# Nanobody variants against a RusA endonuclease

The target is the RusA family crossover junction endodeoxyribonuclease from Peptoniphilus.

Target sequence: MKYTLTYEIQLPTMNQVIKSNRGNKYAAASQKKKYTKLIAYYTLAQMKKEITKKVDIKCNWYCKDKRTDKDNVSTGIKFILDGLQEAGILKNDGWNEIGYIHHYFYLDKDNPRIVLELQEIQEEI

Starting nanobody, numbered sequentially along the chain: QLQLVESGGGLVQAGGSMRLSCAASRNISGYMVGWHRQAPGKQRELVAKILRENEVYADSVKGRFTISRDNTKNTVYLQMNSLKVEDTAVYYCAAFVLSSLKEYWGQGTQVTVSS

The two are predicted to dock like this:
């Protein structure tokens, strides 16, 4: 089973997360809650079925420009996984629930977005 | 500012039913609304969540609890059937408002299930 979710949002980069953490501890906690809830909202708007099988993840980042390094962009996966759990789509994001995680990066100035693909896998014991 | 007021809690015998209400101070048709609960000494946990037509339930309540929404009354309900002593907790209503990116919580209502 394959699930495709689209998020027309901008997640904080690694640098923005670090800057928030150095400022006010309340602001850092608020940032995490905000983006976790935002992902959960858009997840539940697109999907209501809990995934109980292990999944491979393909995260496609459509960036508006090249100013942010790919590794800083990809840290947004943390908010995505937290948001999937907050939405009730995943129970956990551990070794038993998540297979491979692949990141792909594209330019799209006019429609920056995140396209998440979750592919159920059958894992031999 | 969105205000949420829970009602309908109280004492009920195991196996019984109870309906909780979460009344909002304004239209909630676009909001992600959920019920959470906190038993003494335990962390708060999600019970059920609704956005539009999509509903999600914790495993411990699937088949026993139903979340629903009446947008004409700005109210979200939690119908609780086949209640167990383990369901004893303070139940909180929470709403996430997309336009403000804020989450609002009610004050909670006590549900006590006696054997």
């Amino acid at each position: 089973m394959k699930y495709t979710l689209t998020y027309e949002i901008q997640l904080p980069t690694m640098n923005q997360v670090i800057k928030s953490n150095r400022g006010n501890k309340y602001a850092a906690a608020s940032q995490k809650k905000k983006y976790t809830k935002l992902i959960a909202y858009y997840t539940l708007a697109q999907m209501k079925k809990e995934i109980t099988k292990k999944v491979d993840i393909k995260c496609n980042w459509y960036c508006k420009d090249k100013r942010t390094d790919k590794d800083n962009v990809s840290t947004g996966i943390k908010f995505i996984l937290d948001g999937l759990q907050e939405a009730g789509i995943l129970k956990n994001d551990g070794w038993n629930e998540i297979g491979y995680i692949h990141h792909y990066f594209y330019l799209d100035k006019d429609n920056p977005r995140i396209v998440l693909e979750l592919q159920e896998i059958q894992e031999e014991i | 500012q969105l205000q949420l007021v829970e009602s309908g809690g109280g004492l009920v015998q195991a196996g019984g039913s109870m309906r909780l209400s979460c009344a909002a101070s304004r239209n909630i048709s676009g909001y992600m609304v959920g019920w959470h609960r906190q038993a003494p000494g335990k962390q708060r946990e999600l019970v059920a969540k609704i956005l539009r037509e999509n509903e999600v339930y914790a495993d411990s309540v699937k088949g026993r609890f139903t979340i629903s929404r009446d947008n004409t009354k700005n109210t979200v309900y939690l119908q609780m059937n086949s209640l167990k002593v383990e369901d004893t907790a303070v139940y909180y209503c929470a709403a996430f408002v997309l336009s403000s990116l804020k989450e609002y919580w009610g004050q909670g209502t006590q549900v006590t299930v006696s054997s």

All structures here are computer models, and each effect on binding is predicted from them rather than measured.

## 1. K102→D

With the starting nanobody as the reference, what does K102→D do to a CDR3 position that has no consistent contact with the target?

Predicted affinity is lower, so the reference stays. The mutant cannot be placed reliably on the target, and the contacts do not explain the cost of this charge reversal.

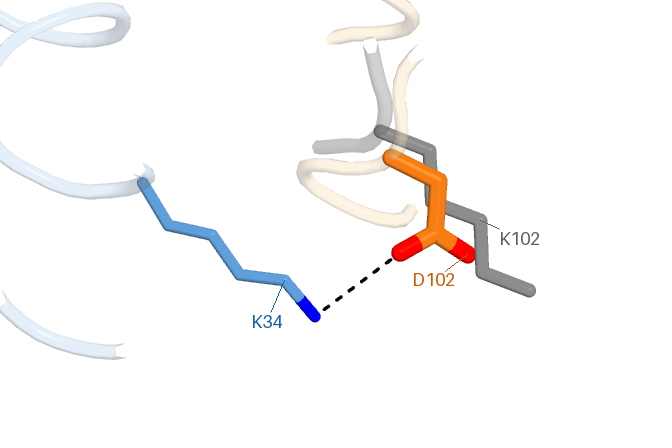
K102→D near target K34, with the old side chain in gray, the new one in orange and the target in blue. Here and below, any dashes link polar atoms that lie close in one sampled model; the discussion ignores those that don't recur across predictions.

## 2. L51→F and R52→E

In CDR2, L51 rests against target Y41, L44 and A45, while R52 only grazes Y41 and A45. What happens with L51→F and R52→E?

The pair has much lower predicted affinity and no dependable binding geometry. A rigid ring may crowd the target helix, or the reversed charge may unsettle the loop.

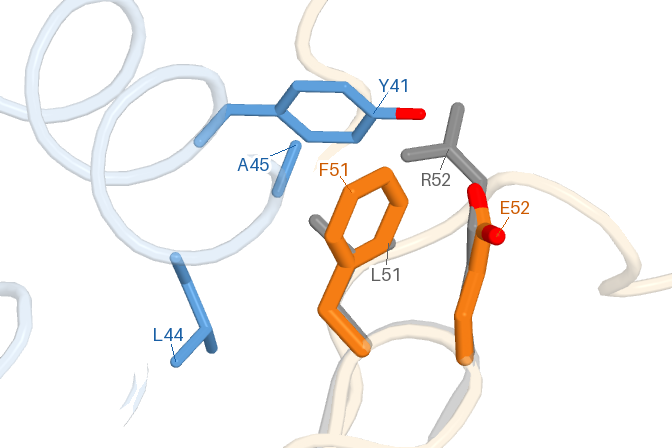
L51→F and R52→E overlaid on the reference pose, with target Y41, L44 and A45.

## 3. I50→F and L51→I

How does the nanobody respond to I50→F, at a residue that brushes target L44, together with L51→I in the Y41, L44 and A45 patch?

Predicted affinity is far lower, and the mutant's placement is uncertain. Isoleucine is hydrophobic like leucine but branches nearer the backbone, so shape may matter at 51. The larger ring at 50 could equally be responsible.

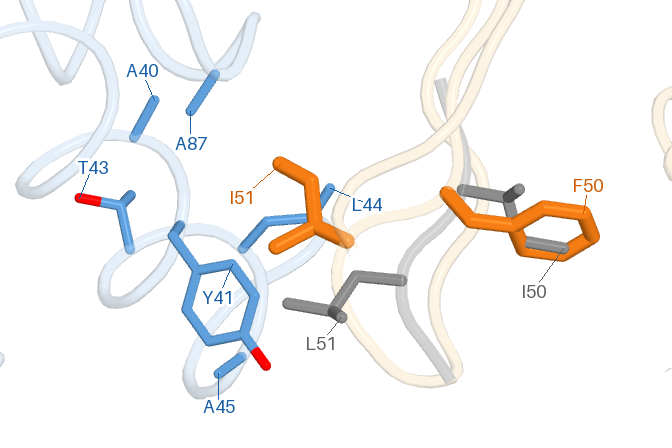
I50→F and L51→I overlaid on the reference pose, with target A40, Y41, T43, L44, A45 and A87.

## 4. R52→L and E55→Y

Binder R52 skims target Y41 and A45, and binder E55 just reaches target K48. What follows from R52→L and E55→Y?

The result is much lower predicted affinity, with no clear docking arrangement. Both mutations put more hydrophobic groups at the rim of the interface, where they may find little to bury against.

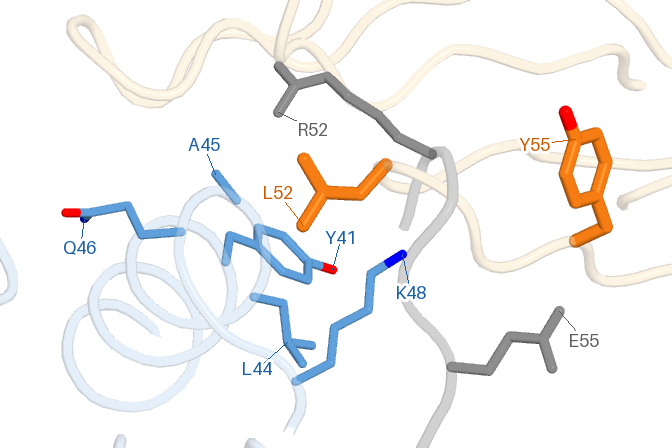
R52→L and E55→Y with target Y41, L44, A45, Q46 and K48.

## 5. F96→W

F96 in CDR3 lies against K37, L38 and Y41 on the target helix. What is the effect of enlarging its ring with F96→W?

This mutation alone makes predicted affinity far lower. No reliable complex emerges, but a reasonable inference is that the space fits a phenyl ring better than the larger indole.

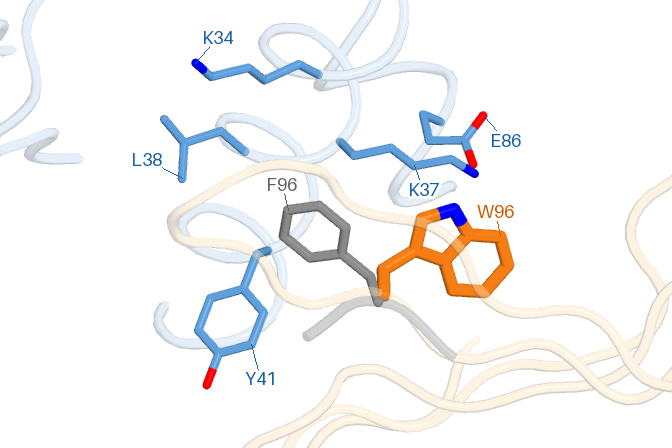
F96→W overlaid on the reference pose, with target K34, K37, L38, Y41 and E86.

## 6. G30→L and L98→Y

The backbone of G30 in CDR1 hydrogen-bonds to target Y41, and L98 in CDR3 contacts target Y41 and Y42. How do G30→L and L98→Y fare?

Together they give much lower predicted affinity and an uncertain orientation. Glycine may allow a backbone shape that leucine resists, or the new tyrosine may crowd the target's two rings.

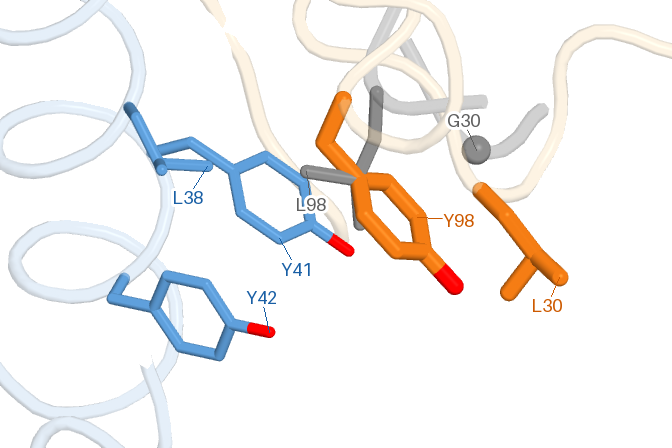
G30→L and L98→Y with target L38, Y41 and Y42.

## 7. L98→W

What about L98→W by itself, replacing the leucine that meets target Y41 and Y42?

Predicted affinity is again far lower, and no new contacts can be assigned with confidence. Nearby tyrosines do not guarantee aromatic stacking, and this position probably lacks room for a large ring.

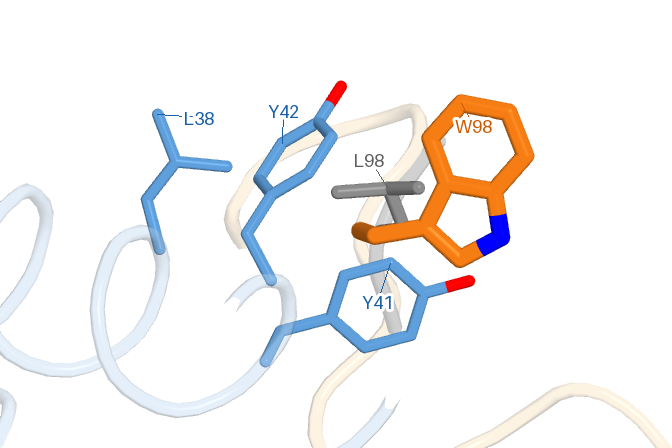
L98→W with target L38, Y41 and Y42.

## 8. E55→T and K102→D

Binder E55 lightly touches target K48, and binder K102 has no regular partner. What comes of combining E55→T with K102→D?

Predicted affinity is higher, and both mutations pass into the new reference. T55 still only grazes target K48, D102 brushes target K34, and the neighboring binder L101 gains contact with target L38.

Because K102→D alone is unfavorable, threonine at 55 makes the difference in that background, although E55→T is never tested alone. The loops may settle a little differently, but such light contacts do not establish a cause.

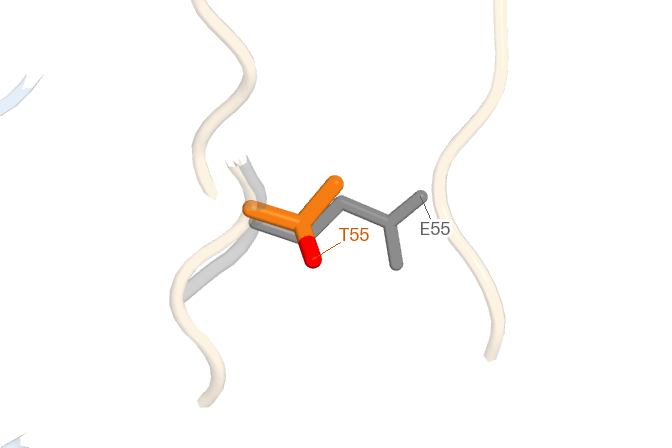
E55→T, with no target residue close enough to be drawn.

## 9. Y31→W and E103→Q

Y31 in CDR1 skims target Y41. E103 in CDR3 lies against target K37 and forms a salt bridge with it, while sitting near the like-charged target E86. What do Y31→W and E103→Q change?

They leave predicted affinity much lower, with no trustworthy placement. Losing the salt bridge may outweigh any relief from repulsion, though the bulkier residue at 31 could also contribute.

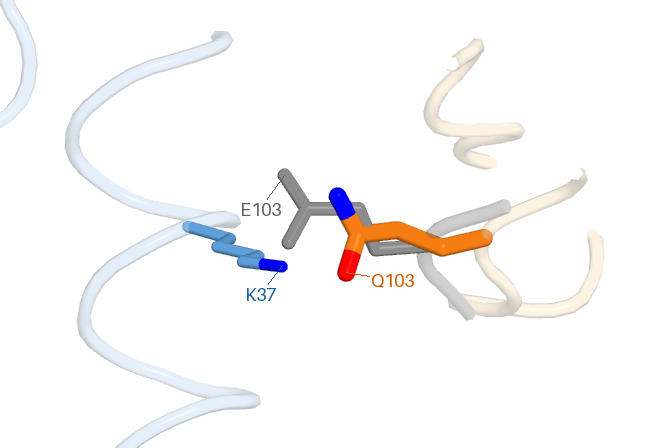
E103→Q with target K37.

## 10. V56→F and F96→W

In this reference, V56 in CDR2 loosely borders target L44, K48, A87 and G88. What if V56→F accompanies F96→W, at the contact with target K37, L38 and Y41?

Far lower predicted affinity follows, and the binding geometry is unresolved. F96→W is already costly alone, so this mutant says little about phenylalanine at 56.

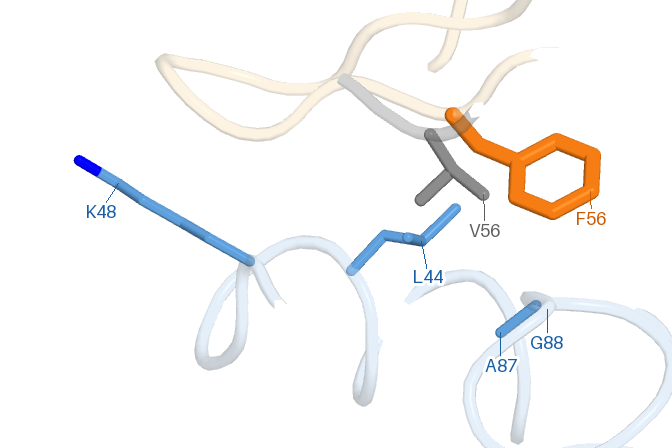
V56→F with target L44, K48, A87 and G88.

## 11. K49→L

K49 in CDR2 makes a salt bridge with target E86 and a hydrogen bond to its backbone. How does K49→L compare?

Its predicted affinity is much lower, and the model finds no convincing fit. Leucine's side chain can form neither interaction, which suggests that the lysine's amino group anchors this side of the interface.

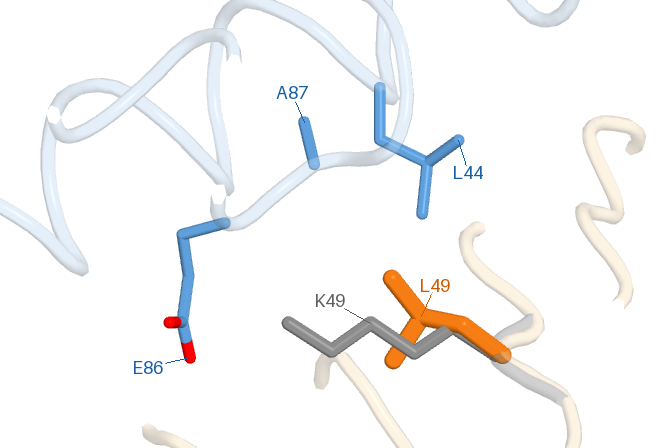
K49→L overlaid on the reference pose, with target L44, E86 and A87.

## 12. M32→E and L51→W

M32 in CDR1 covers target A40, Y41 and L44, while binder L51 covers Y41, L44 and A45. Where do M32→E and L51→W lead?

They lead to far lower predicted affinity, without a well-defined complex. Burying a carboxylate on a hydrophobic surface is generally costly, and tryptophan may overfill the leucine's space. Either could account for the loss.

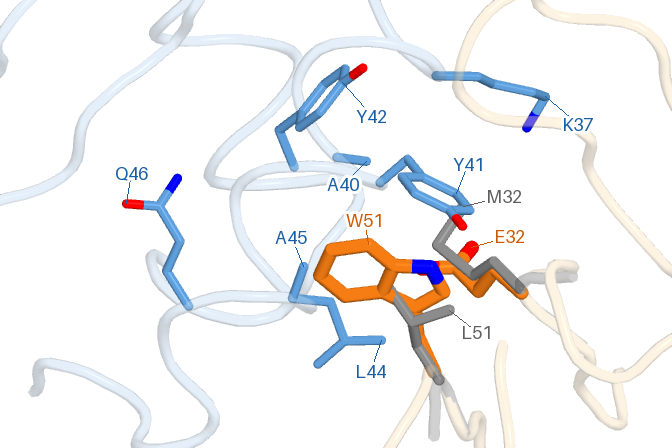
M32→E and L51→W overlaid on the reference pose, with target K37, A40, Y41, Y42, L44, A45 and Q46.

## 13. F96→D and L101→E

Binder F96 contacts target K37, L38 and Y41, and binder L101 contacts target K34 and L38. What happens when F96→D and L101→E bring acids near those lysines?

Predicted affinity ends up much lower, and the mutant has no reliable position. The original side chains probably use the lysines' hydrocarbon stems and target L38 as a hydrophobic surface, which acids would cover poorly.

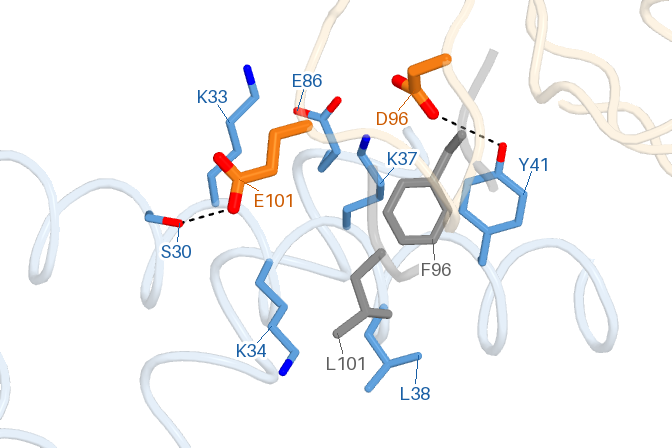
F96→D and L101→E with target S30, K33, K34, K37, L38, Y41 and E86.

## 14. L98→P

What does L98→P do where the CDR3 leucine leans on target Y41 and Y42?

Predicted affinity is far higher, and this mutant becomes the reference. P98 keeps the contact with Y41 but no longer presses on Y42, while binder L101 adds target Y35. Two like-charge pairings also disappear: binder D59 with target E50, and binder E103 with target E86.

Proline is compact and restricts the backbone, so it may hold CDR3 in a shape that seats the whole nanobody better. That reading also fits the losses in mutants carrying bulky tyrosine or tryptophan here.

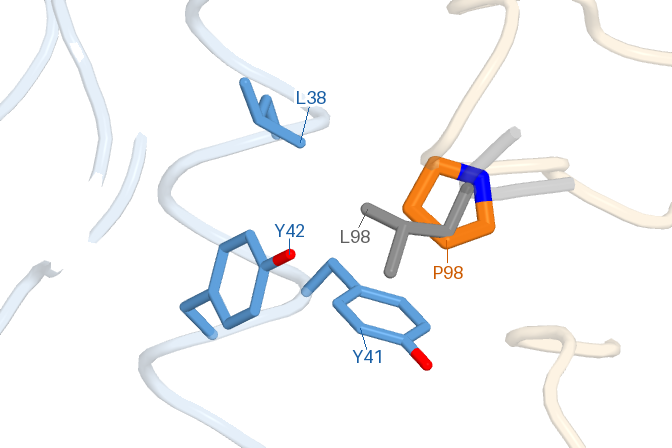
L98→P with target L38, Y41 and Y42.

## 15. L101→M

Binder L101 now nestles against target K34, Y35 and L38. What is the effect of L101→M?

Predicted affinity is essentially unchanged, and the reference keeps leucine. Methionine reaches the same three residues, suggesting that either medium-sized hydrophobic side chain suits this patch.

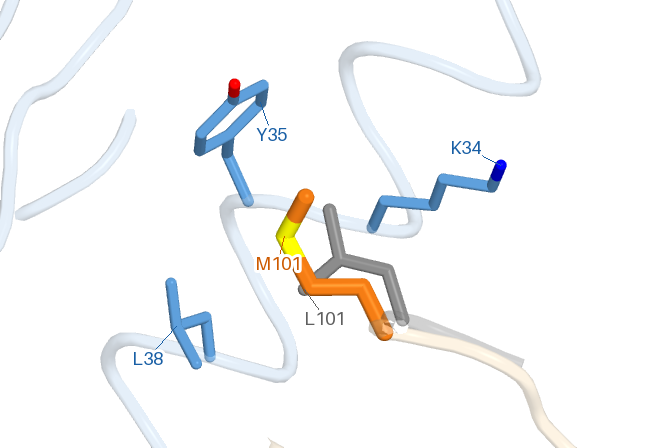
L101→M with target K34, Y35 and L38.

## 16. M32→I and L101→N

How does the nanobody fare with M32→I, facing target A40, Y41 and L44, plus L101→N, facing target K34, Y35 and L38?

This mutant has much lower predicted affinity and cannot be docked with confidence. Short, polar asparagine may lose the packing that leucine and methionine provide at 101, and branched isoleucine may lack the necessary reach at 32. The two effects cannot be separated.

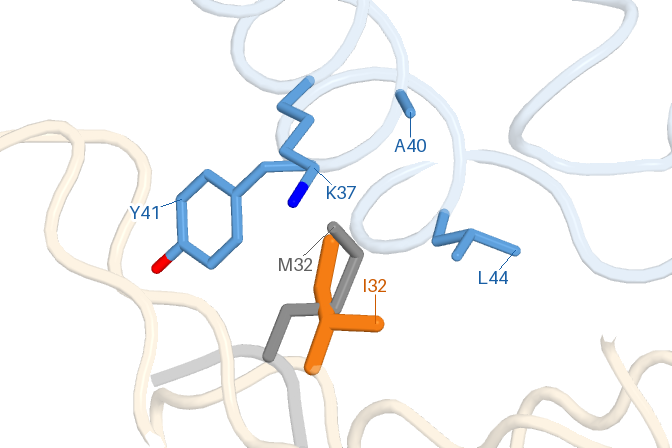
M32→I with target K37, A40, Y41 and L44.

## 17. L51→Y and F96→Y

Binder L51 and F96 share target Y41, with the first also touching L44 and A45 and the second K37 and L38. What results from L51→Y and F96→Y?

Predicted affinity is far lower, and the bound arrangement is unclear. The ring at 51 may be too large, or the added hydroxyl at 96 may be buried without a partner.

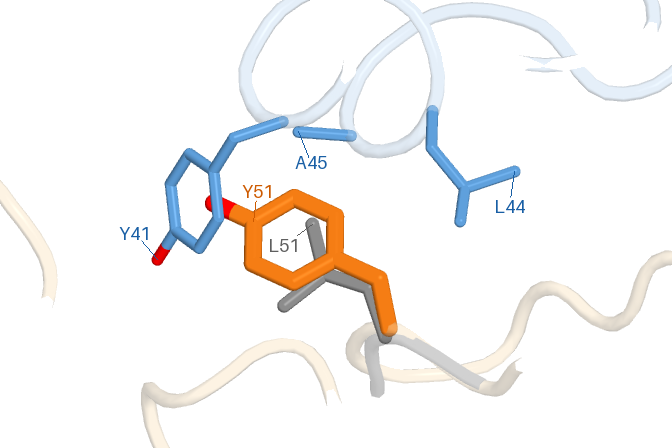
L51→Y overlaid on the reference pose, with target Y41, L44 and A45.

## What does this target want from a binder?

The best design of the series is mutant 14, which carries E55→T, L98→P and K102→D. Its predicted affinity is far higher than that of the starting nanobody, and its interface is modelled with moderate confidence.

Final sequence: QLQLVESGGGLVQAGGSMRLSCAASRNISGYMVGWHRQAPGKQRELVAKILRENTVYADSVKGRFTISRDNTKNTVYLQMNSLKVEDTAVYYCAAFVPSSLDEYWGQGTQVTVSS

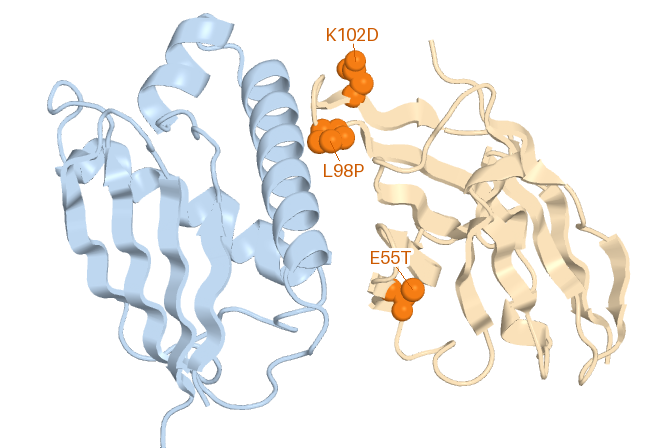
The final complex, with the target in pale blue, the nanobody in pale orange and the side chains that differ from the start as orange spheres.

The predictions favor a closely fitted hydrophobic surface along the target's helical stretch from K34 to A45. Target Y41 is the center, surrounded by binder M32, L51, F96 and P98 and hydrogen-bonded to the backbone of G30. Single mutations support phenylalanine over tryptophan at 96, proline at 98, and leucine or methionine at 101. The case for keeping G30, M32 and L51 is less direct, since they change only in double mutants.

Polar contacts frame this core in the model. Binder K49 and N54 hydrogen-bond to the backbones of target E86 and L44, respectively, while binder E103 and D59 form salt bridges with target K37 and K91. At the binder's rim, D102 is favored when paired with T55, but not alone.

The predictions disfavor tryptophan at binder positions 96 and 98 and leucine in place of K49. With less certainty, they also argue against aromatic rings at 51 and against acidic or small polar side chains on the hydrophobic face.